# Supplementary Note: Sequential Edits to a Nanobody Against a MerR Family Transcriptional Regulator from Bacillaceae

The target is a MerR family transcriptional regulator from Bacillaceae, possibly a single domain of it.

Target sequence: MHYYTKSQLAKKCNMPESTLHNRLDDFSEYFSPIEVNNQLYYKERDTYKLRVIQGMRTTKPAHSTSEIRKVLKEINKDFKKLDELEQFLNKIK

Starting nanobody sequence: QVQLQESGGGLVQPGGSLRLSCAASGTTLSTGSNGWYRQAPGKERELVASINRYGNLYYAESVEGRFTISRDNVKNTLYLQMNSLKPEDTAMYYCRDGRTFSWGQGTQVTVSS

The predicted pose of the binder on its target:
């Protein structure tokens, strides 16, 4: 599993770093970065959540923060289910 | 070094009120998003209320109309006023600073007759 700094994540999402910072802050409850030597690192799958936020913010009309929160909550539930499936598959291989 | 310290929890009867406080140091709450979360035994931690850097508010449906989040920028403190408390509000309540992804240690709220 690859981990990214905030700067690397912004580049991967094709997003200005200031925009990425605001997205991570505004929806911080849906991200769980790890801290190593006073530096925060994000998972590659966090890019999907950031792309969803950006996409929903740029529709006409833009989606509300409440609507975006609902989608992010479901994405995190889906990722948890995939993690559980992966753990099961590793046990039977 | 970011520190978040919750206080104001306790035992209260149904219909009662409590005011939670979260004093912050090492970060300025007004520059980011802040929230109150709760976790009951055997359940996942859930967002209760949040306030962003622009002052926009969010409330979980289960608490809307009963709870009020606020932030005092002078005291660098986040508050949760909880009114009309119900037994289902019983949980450990946590403060979070979204800019630093920091959590407090929590304060217990117990609603029981």
């Amino acid at each position: 599993m690859h981990y990214y700094t905030k700067s690397q994540l912004a580049k991967k999402c094709n997003m200005p770093e200031s925009t990425l910072h605001n997205r991570l802050d505004d929806f911080s409850e849906y991200f769980s970065p790890i801290e190593v030597n006073n530096q925060l690192y994000y998972k590659e799958r966090d890019t999907y959540k950031l792309r969803v936020i950006q996409g929903m913010r740029t529709t006409k009309p833009a989606h509300s923060t409440s609507e975006i929160r609902k989608v992010l909550k479901e994405i995190n539930k889906d990722f948890k289910k995939l993690d559980e499936l992966e753990q099961f598959l590793n046990k039977i291989k | 070094q970011v520190q978040l310290q919750e206080s104001g929890g306790g035992l209260v009867q149904p219909g009662g009120s409590l005011r939670l406080s979260c004093a912050a140091s090492g970060t300025t709450l007004s520059t980011g998003s802040n929230g109150w979360y709760r976790q009951a035994p055997g359940k996942e931690r859930e967002l209760v209320a949040s306030i962003n850097r622009y002052g926009n508010l969010y409330y979980a449906e289960s608490v809307e109309g009963r709870f009020t989040i606020s932030r005092d920028n002078v005291k660098n403190t986040l508050y949760l006023q909880m009114n009309s408390l119900k037994p289902e509000d019983t949980a450990m309540y946590y403060c979070r600073d979204g800019r630093t992804f920091s959590w407090g240690q929590g304060t217990q709220v117990t609603v029981s007759s």

Every structure and every outcome below is a model's computed view of the interface; nothing here is a laboratory measurement. Residues are numbered sequentially along each chain, not by an antibody scheme.

## Trial 1: S33R with G98P

For the variant carrying S33R and G98P, we'd expect binding to be weaker than the starting design's, so the start remains the best design so far. Ser33, in CDR1, hydrogen-bonds to the target's Asp25 through its backbone, and its side chain hydrogen-bonds to that residue's backbone. Gly98, in CDR3, only grazes the target's Asp25 and Ser28. The model places neither new residue with confidence. Arginine is probably too bulky for the spot that serine fills, but the two edits arrive together and their effects cannot be separated.

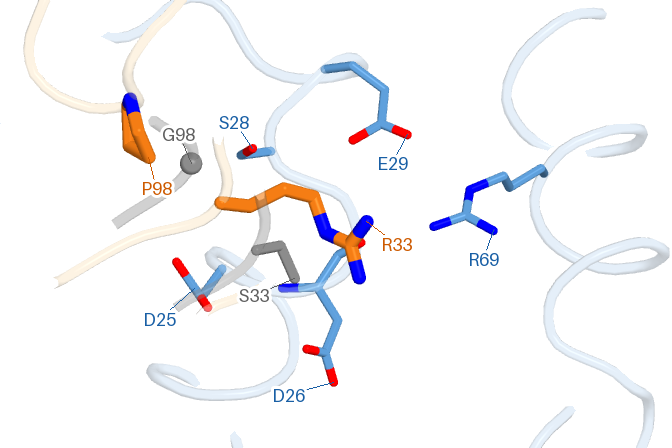
Close-up of S33R and G98P near the target's Asp25, Asp26, Ser28, Glu29 and Arg69 (old side chains gray, new ones orange, target residues blue). These views use one predicted model apiece and draw its polar contacts as dashes; some don't hold up in repeat predictions, and the text doesn't count them.

## Trial 2: S33R with F101L

S33R and F101L together in the binder are expected to lower affinity for the target, and the best design so far is unchanged. S33R again replaces the small CDR1 serine beside the target's Asp25. Phe101, in CDR3, packs its ring against the target's Ser28, Phe31, Pro33, Leu40 and Tyr42. Leucine is also hydrophobic but has no aromatic ring, which may cost some of that packing. Neither new side chain has a reliable modelled position, and the pair does not show which edit matters more.

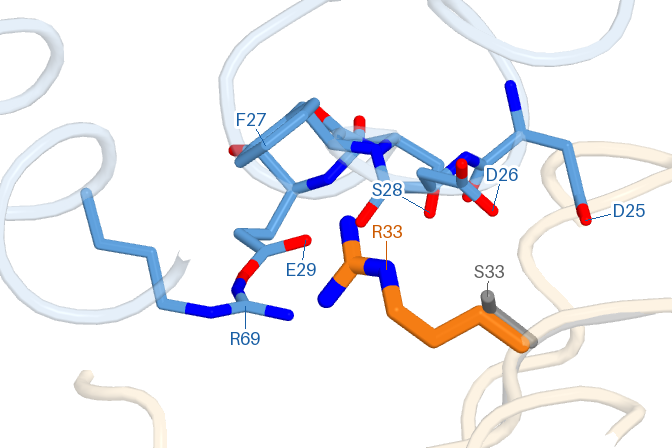
Close-up of S33R, laid onto the earlier design's pose, near the target's Asp25, Asp26, Phe27, Ser28, Glu29 and Arg69.

## Trial 3: F101W

Applied to this binder, F101W is predicted to be detrimental to binding the target, and the edit is not kept. Here position 101 changes alone. Phenylalanine sits among the target's Ser28, Phe31, Pro33, Leu40 and Tyr42, a mostly hydrophobic patch. Tryptophan keeps the aromatic character but is larger, and the model cannot settle where it goes. A likely reading is that the patch has room for phenylalanine's ring and little more.

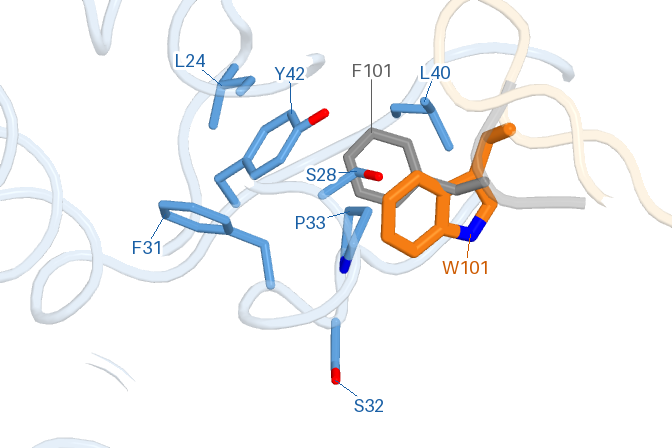
Close-up of F101W near the target's Leu24, Ser28, Phe31, Ser32, Pro33, Leu40 and Tyr42.

## Trial 4: G32N

For the G32N variant, we'd expect binding to be weaker than that of the best design so far, which stays in place. Gly32 is in CDR1, next to Ser33, and makes only slight contact with the target's Asp25. Asparagine adds a polar side chain where there was none, and its modelled position is uncertain. The added bulk may disturb the close approach to Asp25, although the contacts do not show this directly.

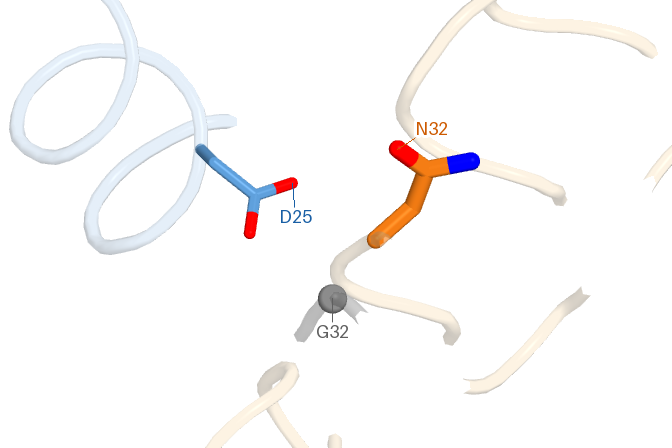
Close-up of G32N near the target's Asp25.

## Trial 5: T31Y with G98S

T31Y and G98S together in the binder are expected to lower affinity for the target, and neither is carried forward. Thr31, in CDR1, lightly touches the target's Asp25; Gly98, in CDR3, does the same to Asp25 and Ser28. Both edits add size, a large aromatic ring at 31 and a small hydroxyl-bearing side chain at 98. Neither is placed confidently. Crowding around Asp25 is a plausible cause, but the trial cannot say which edit is responsible.

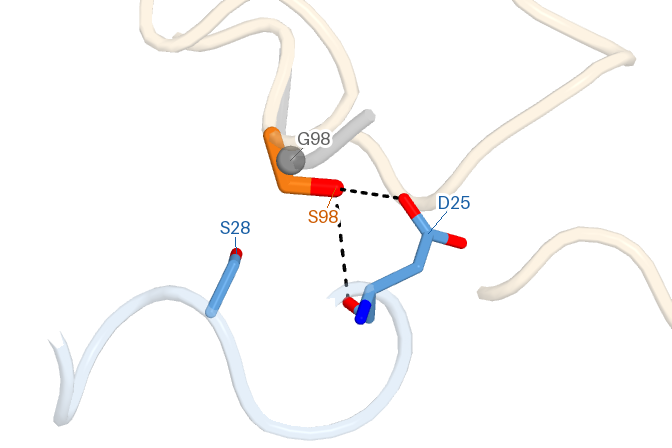
Close-up of G98S near the target's Asp25 and Ser28.

## Trial 6: T28S with Y58N

Applied to this binder, T28S with Y58N is predicted to be beneficial for binding the target, and the pair becomes the best design so far. In CDR2, Tyr58 packs on the target's Arg69. Asn58 keeps that packing and adds hydrogen bonds to the target's Glu29 and Tyr30. Nearby, the binder's Ser50 gains a hydrogen bond to Glu29, and the backbone of Leu57 gains one to Arg69, while Ser33 no longer packs on Asp25. Residue 28, in CDR1, has no steady contact before or after. The smaller, polar asparagine seems to suit this polar surface, though the edits are not tested apart.

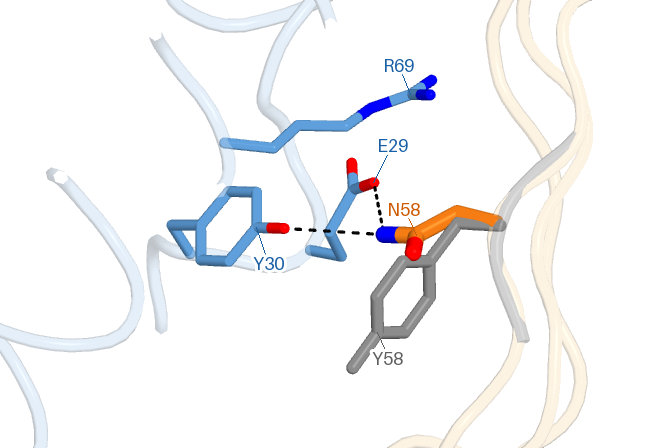
Close-up of Y58N, with the old binder laid onto the new pose, near the target's Glu29, Tyr30 and Arg69.

## Trial 7: N52T with N58E

For the variant with N52T and N58E, we'd expect binding to be far weaker than that of the best design so far, which is retained. Both positions are in CDR2. Asn52 makes only marginal contact with the target's Arg69, whereas Asn58 hydrogen-bonds to Glu29 and Tyr30 and packs on Arg69. Neither replacement has a dependable modelled position. Glutamate at 58 puts a negative charge near the target's own Glu29, and repulsion there may outweigh any attraction to Arg69. The contribution of N52T remains unknown.

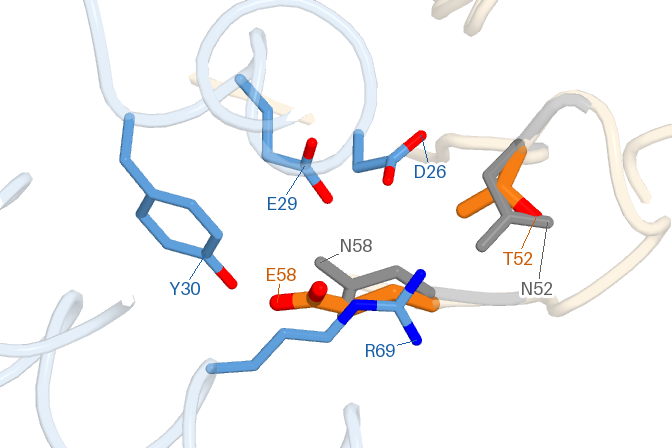
Close-up of N58E and N52T, laid onto the earlier design's pose, near the target's Asp26, Glu29, Tyr30 and Arg69.

## Trial 8: R96G

R96G in the binder is expected to lower affinity for the target by a large margin, and the edit is dropped. Arg96, in CDR3, uses its side chain to hydrogen-bond to the backbone of the target's Ser28 and Phe31. Glycine has no side chain with which to make those bonds, and the model offers no reliable arrangement in their place. Because this edit stands alone, the predicted loss can be tied to position 96.

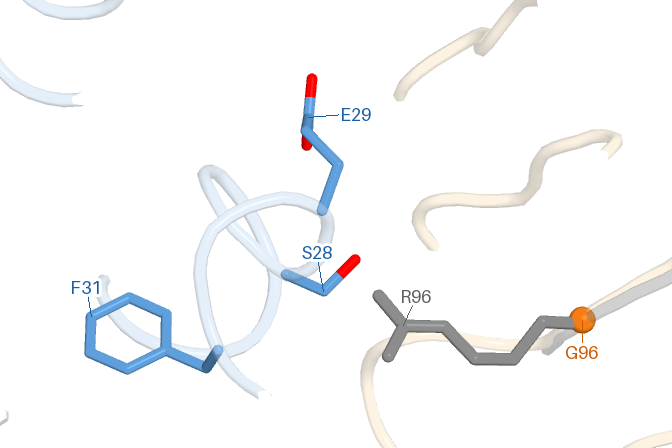
Close-up of R96G, laid onto the earlier design's pose, near the target's Ser28, Glu29 and Phe31.

## Trial 9: G98A with F101I

Applied to this binder, G98A with F101I is predicted to be highly detrimental to binding the target, so the best design so far does not change. Both edits are in CDR3. Gly98 lightly touches the target's Asp25 and Ser28, and Phe101 packs against Ser28, Phe31, Pro33, Leu40 and Tyr42. Isoleucine is hydrophobic but lacks phenylalanine's flat ring, which may leave the patch poorly filled. Neither new residue is confidently placed, and the share owed to G98A cannot be judged.

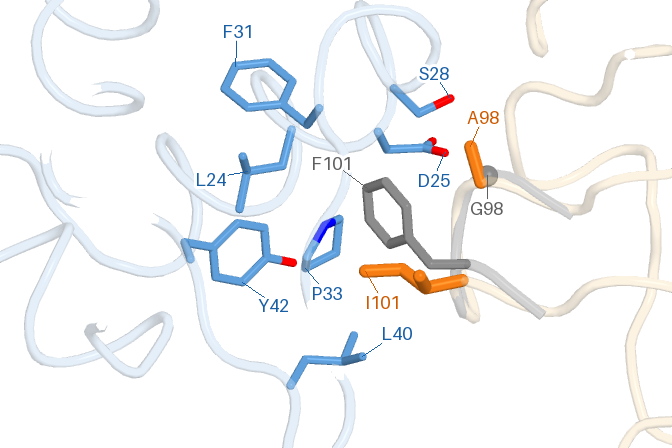
Close-up of F101I and G98A, laid onto the earlier design's pose, near the target's Leu24, Asp25, Ser28, Phe31, Pro33, Leu40 and Tyr42.

## Trial 10: S33P

For the S33P variant, we'd expect binding to be far weaker than that of the best design so far, which is kept. In CDR1, Ser33 hydrogen-bonds to the target's Asp25 through its backbone, and its side chain bonds to the backbone of the same residue. Proline has no hydroxyl group, so the side-chain bond cannot form, and the model finds no confident alternative. With no second edit present, the result points to position 33 itself.

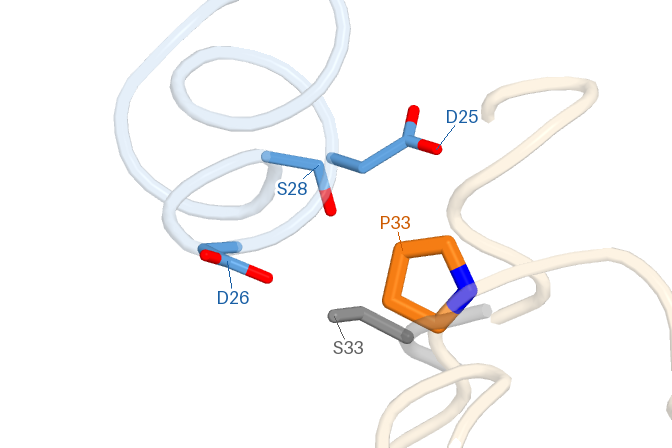
Close-up of S33P near the target's Asp25, Asp26 and Ser28.

## Trial 11: L29S

L29S in the binder is expected to raise affinity for the target, and the edit is carried forward. Residue 29 lies in CDR1 and has no steady contact with the target as leucine or as serine. The changes appear elsewhere: Ser33 again packs on the target's Asp25, while Phe101 stops packing on Tyr42. The regained packing may help, but these contacts do not fully explain the result.

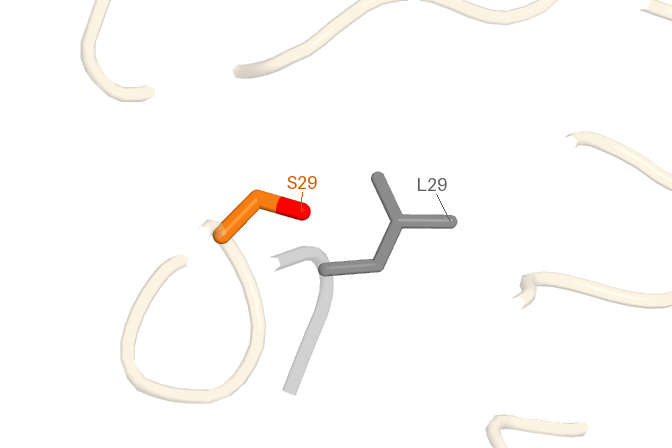
Close-up of L29S, with no target residue near enough to be drawn.

## Trial 12: N56S

Applied to this binder, N56S is predicted to be beneficial for binding the target, and it joins the best design so far. Asn56, in CDR2, only brushes the target's Thr65 and Arg69. Ser56 hydrogen-bonds to Arg69. Serine is smaller and still polar, which may let it meet the arginine more favorably. As a single edit, this ties the predicted gain to position 56.

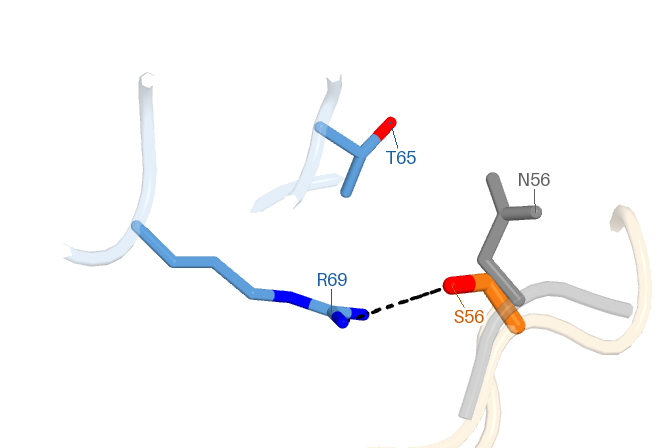
Close-up of N56S near the target's Thr65 and Arg69.

## Trial 13: T31S with R96V

For the variant with T31S and R96V, we'd expect binding to be far weaker than that of the best design so far, and neither edit is kept. Thr31, in CDR1, now has no steady contact with the target. Arg96, in CDR3, holds the backbone of the target's Ser28 and Phe31 through side-chain hydrogen bonds. Valine's side chain is nonpolar and cannot make them. That loss is the likelier cause, although T31S is not tested separately and neither new residue is placed with confidence.

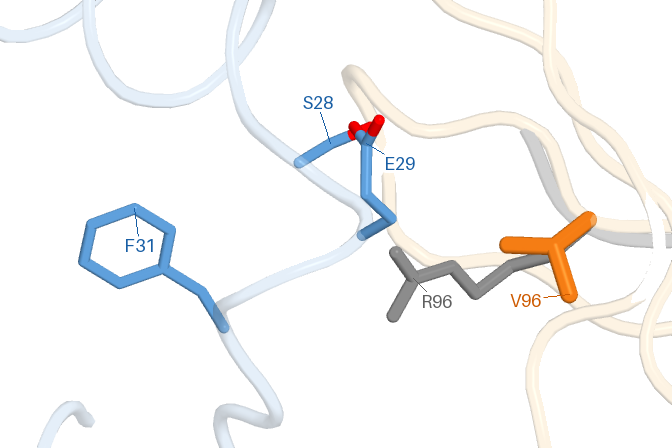
Close-up of R96V, laid onto the earlier design's pose, near the target's Ser28, Glu29 and Phe31.

## Trial 14: R99G

R99G in the binder is expected to lower affinity for the target, so Arg99 stays. This CDR3 arginine packs on the target's Asp25. Glycine contributes only a backbone hydrogen bond to that residue. Elsewhere, the binder's Arg53 gains a hydrogen bond to Asn22, and Phe101 gains packing on Leu24. These gains evidently do not compensate in the prediction, perhaps because a positive charge beside the negative Asp25 is lost.

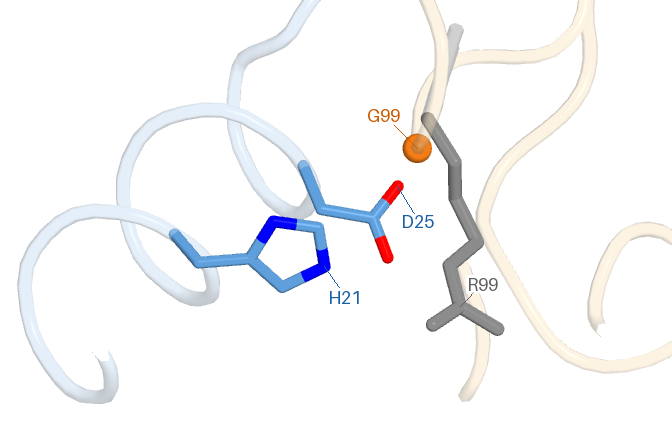
Close-up of R99G near the target's His21 and Asp25.

## Trial 15: N52D

Applied to this binder, N52D is predicted to be highly detrimental to binding the target, and the edit is rejected. In CDR2, residue 52 makes only faint contact with the target's Asp26 and Arg69, both before and after. Arg53 gains a hydrogen bond to the target's Asn22, while Ser33 loses its packing on Asp25. The new negative charge near Asp26 may be unfavorable, but the modest shift in contacts does not account for so large a predicted drop.

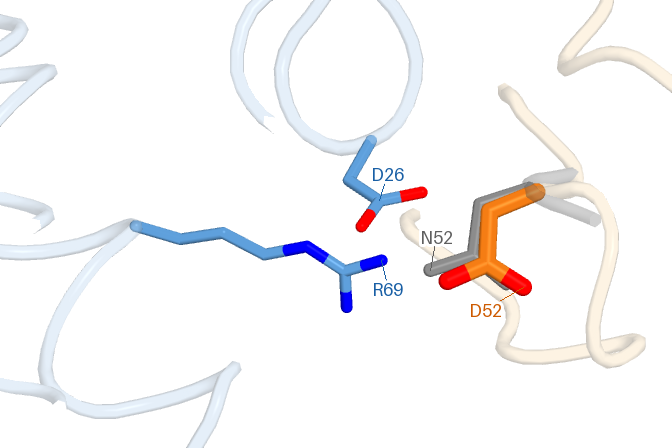
Close-up of N52D near the target's Asp26 and Arg69.

## Trial 16: S29L with S30L

For the variant with S29L and S30L, we'd expect binding to be weaker than that of the best design so far, which remains in use. Neither CDR1 position steadily touches the target in either form. Ser33 nearby changes partners, however. It gives up its packing and side-chain hydrogen bond on the target's Asp25 and forms others to Ser28 and Glu29, while its backbone bonding to Asp25 is rearranged. The two bulky, hydrophobic leucines may shift the loop, but their separate effects are unresolved.

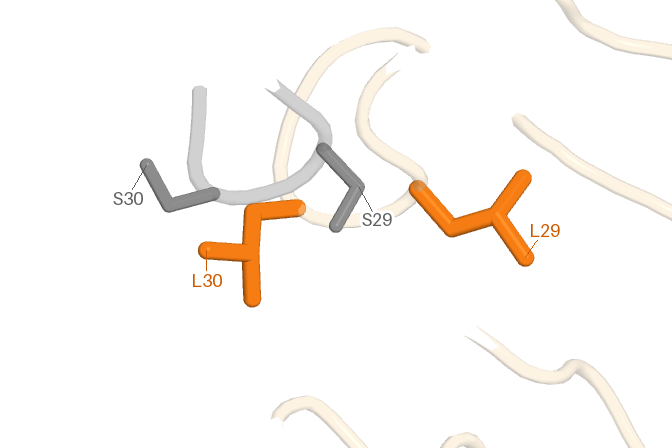
Close-up of S29L and S30L, with no target residue near enough to be drawn.

## Trial 17: N58D with T100A

N58D and T100A together in the binder are expected to lower affinity for the target substantially, and neither is adopted. Asn58, in CDR2, hydrogen-bonds to the target's Glu29 and Tyr30 and packs on Arg69. Thr100, in CDR3, slightly touches Leu40. Neither replacement is confidently positioned. Aspartate is close to asparagine in size but negatively charged, so repulsion from Glu29 is a reasonable inference. T100A may also contribute.

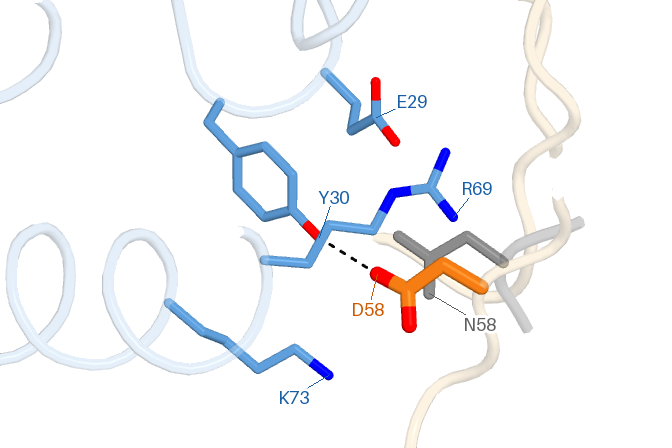
Close-up of N58D near the target's Glu29, Tyr30, Arg69 and Lys73.

## Trial 18: N34Q with L57M

Applied to this binder, N34Q with L57M is predicted to be beneficial for binding the target, and both edits are carried forward. Residue 34, in CDR1, has no steady contact with the target before or after. Residue 57, in CDR2, keeps its backbone hydrogen bond to the target's Arg69 whichever side chain it carries. The one new contact is a backbone hydrogen bond from Ser56 to Arg69. That offers only a partial explanation, and the credit cannot be divided between the edits.

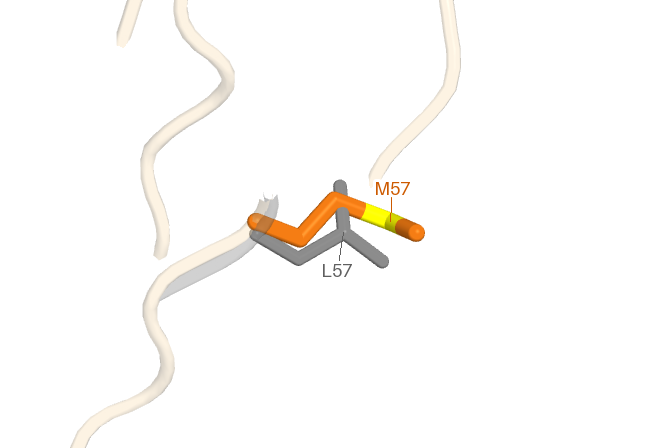
Close-up of L57M, with no target residue near enough to be drawn.

## The final design

The best design overall is the one that emerges from this last trial. It carries T28S, L29S, N34Q, N56S, L57M and Y58N, and is predicted to bind far more strongly than the start.

Final nanobody sequence: QVQLQESGGGLVQPGGSLRLSCAASGTSSSTGSQGWYRQAPGKERELVASINRYGSMNYAESVEGRFTISRDNVKNTLYLQMNSLKPEDTAMYYCRDGRTFSWGQGTQVTVSS

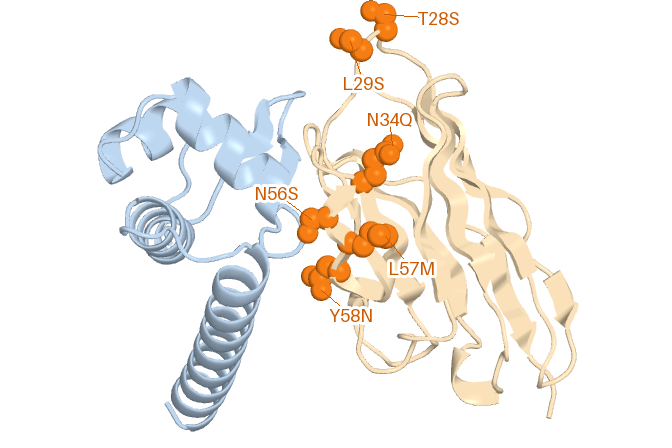
The whole final complex, with the target in pale blue, the binder in pale orange and the side chains that differ from the start as orange spheres.

## What this target favors in a binder

The predictions favor a small polar residue at position 33, where serine meets the target's Asp25; proline alone fares far worse, and arginine fails in both pairings. At 96 they favor arginine, whose side chain reaches the backbone of Ser28 and Phe31. At 99 they favor arginine again, beside the acidic Asp25. At 101 they favor phenylalanine: tryptophan alone is worse, and leucine and isoleucine do poorly in combination with other edits.

Around the target's Glu29 and Arg69, small polar side chains look best. Serine at 56 is supported on its own and asparagine at 58 within a pair. Acidic residues are best avoided at 52 and probably at 58, where both acids appear only alongside a second edit. In CDR1, serine is favored over leucine at 29 despite touching nothing, and added bulk at Gly32 is unfavorable. Gly98 is also best left alone, though no edit there is tested singly.

Other modelled contacts, such as Glu44 with the target's Lys80 and Arg53 with Asp26, are never edited, so their importance remains an open question.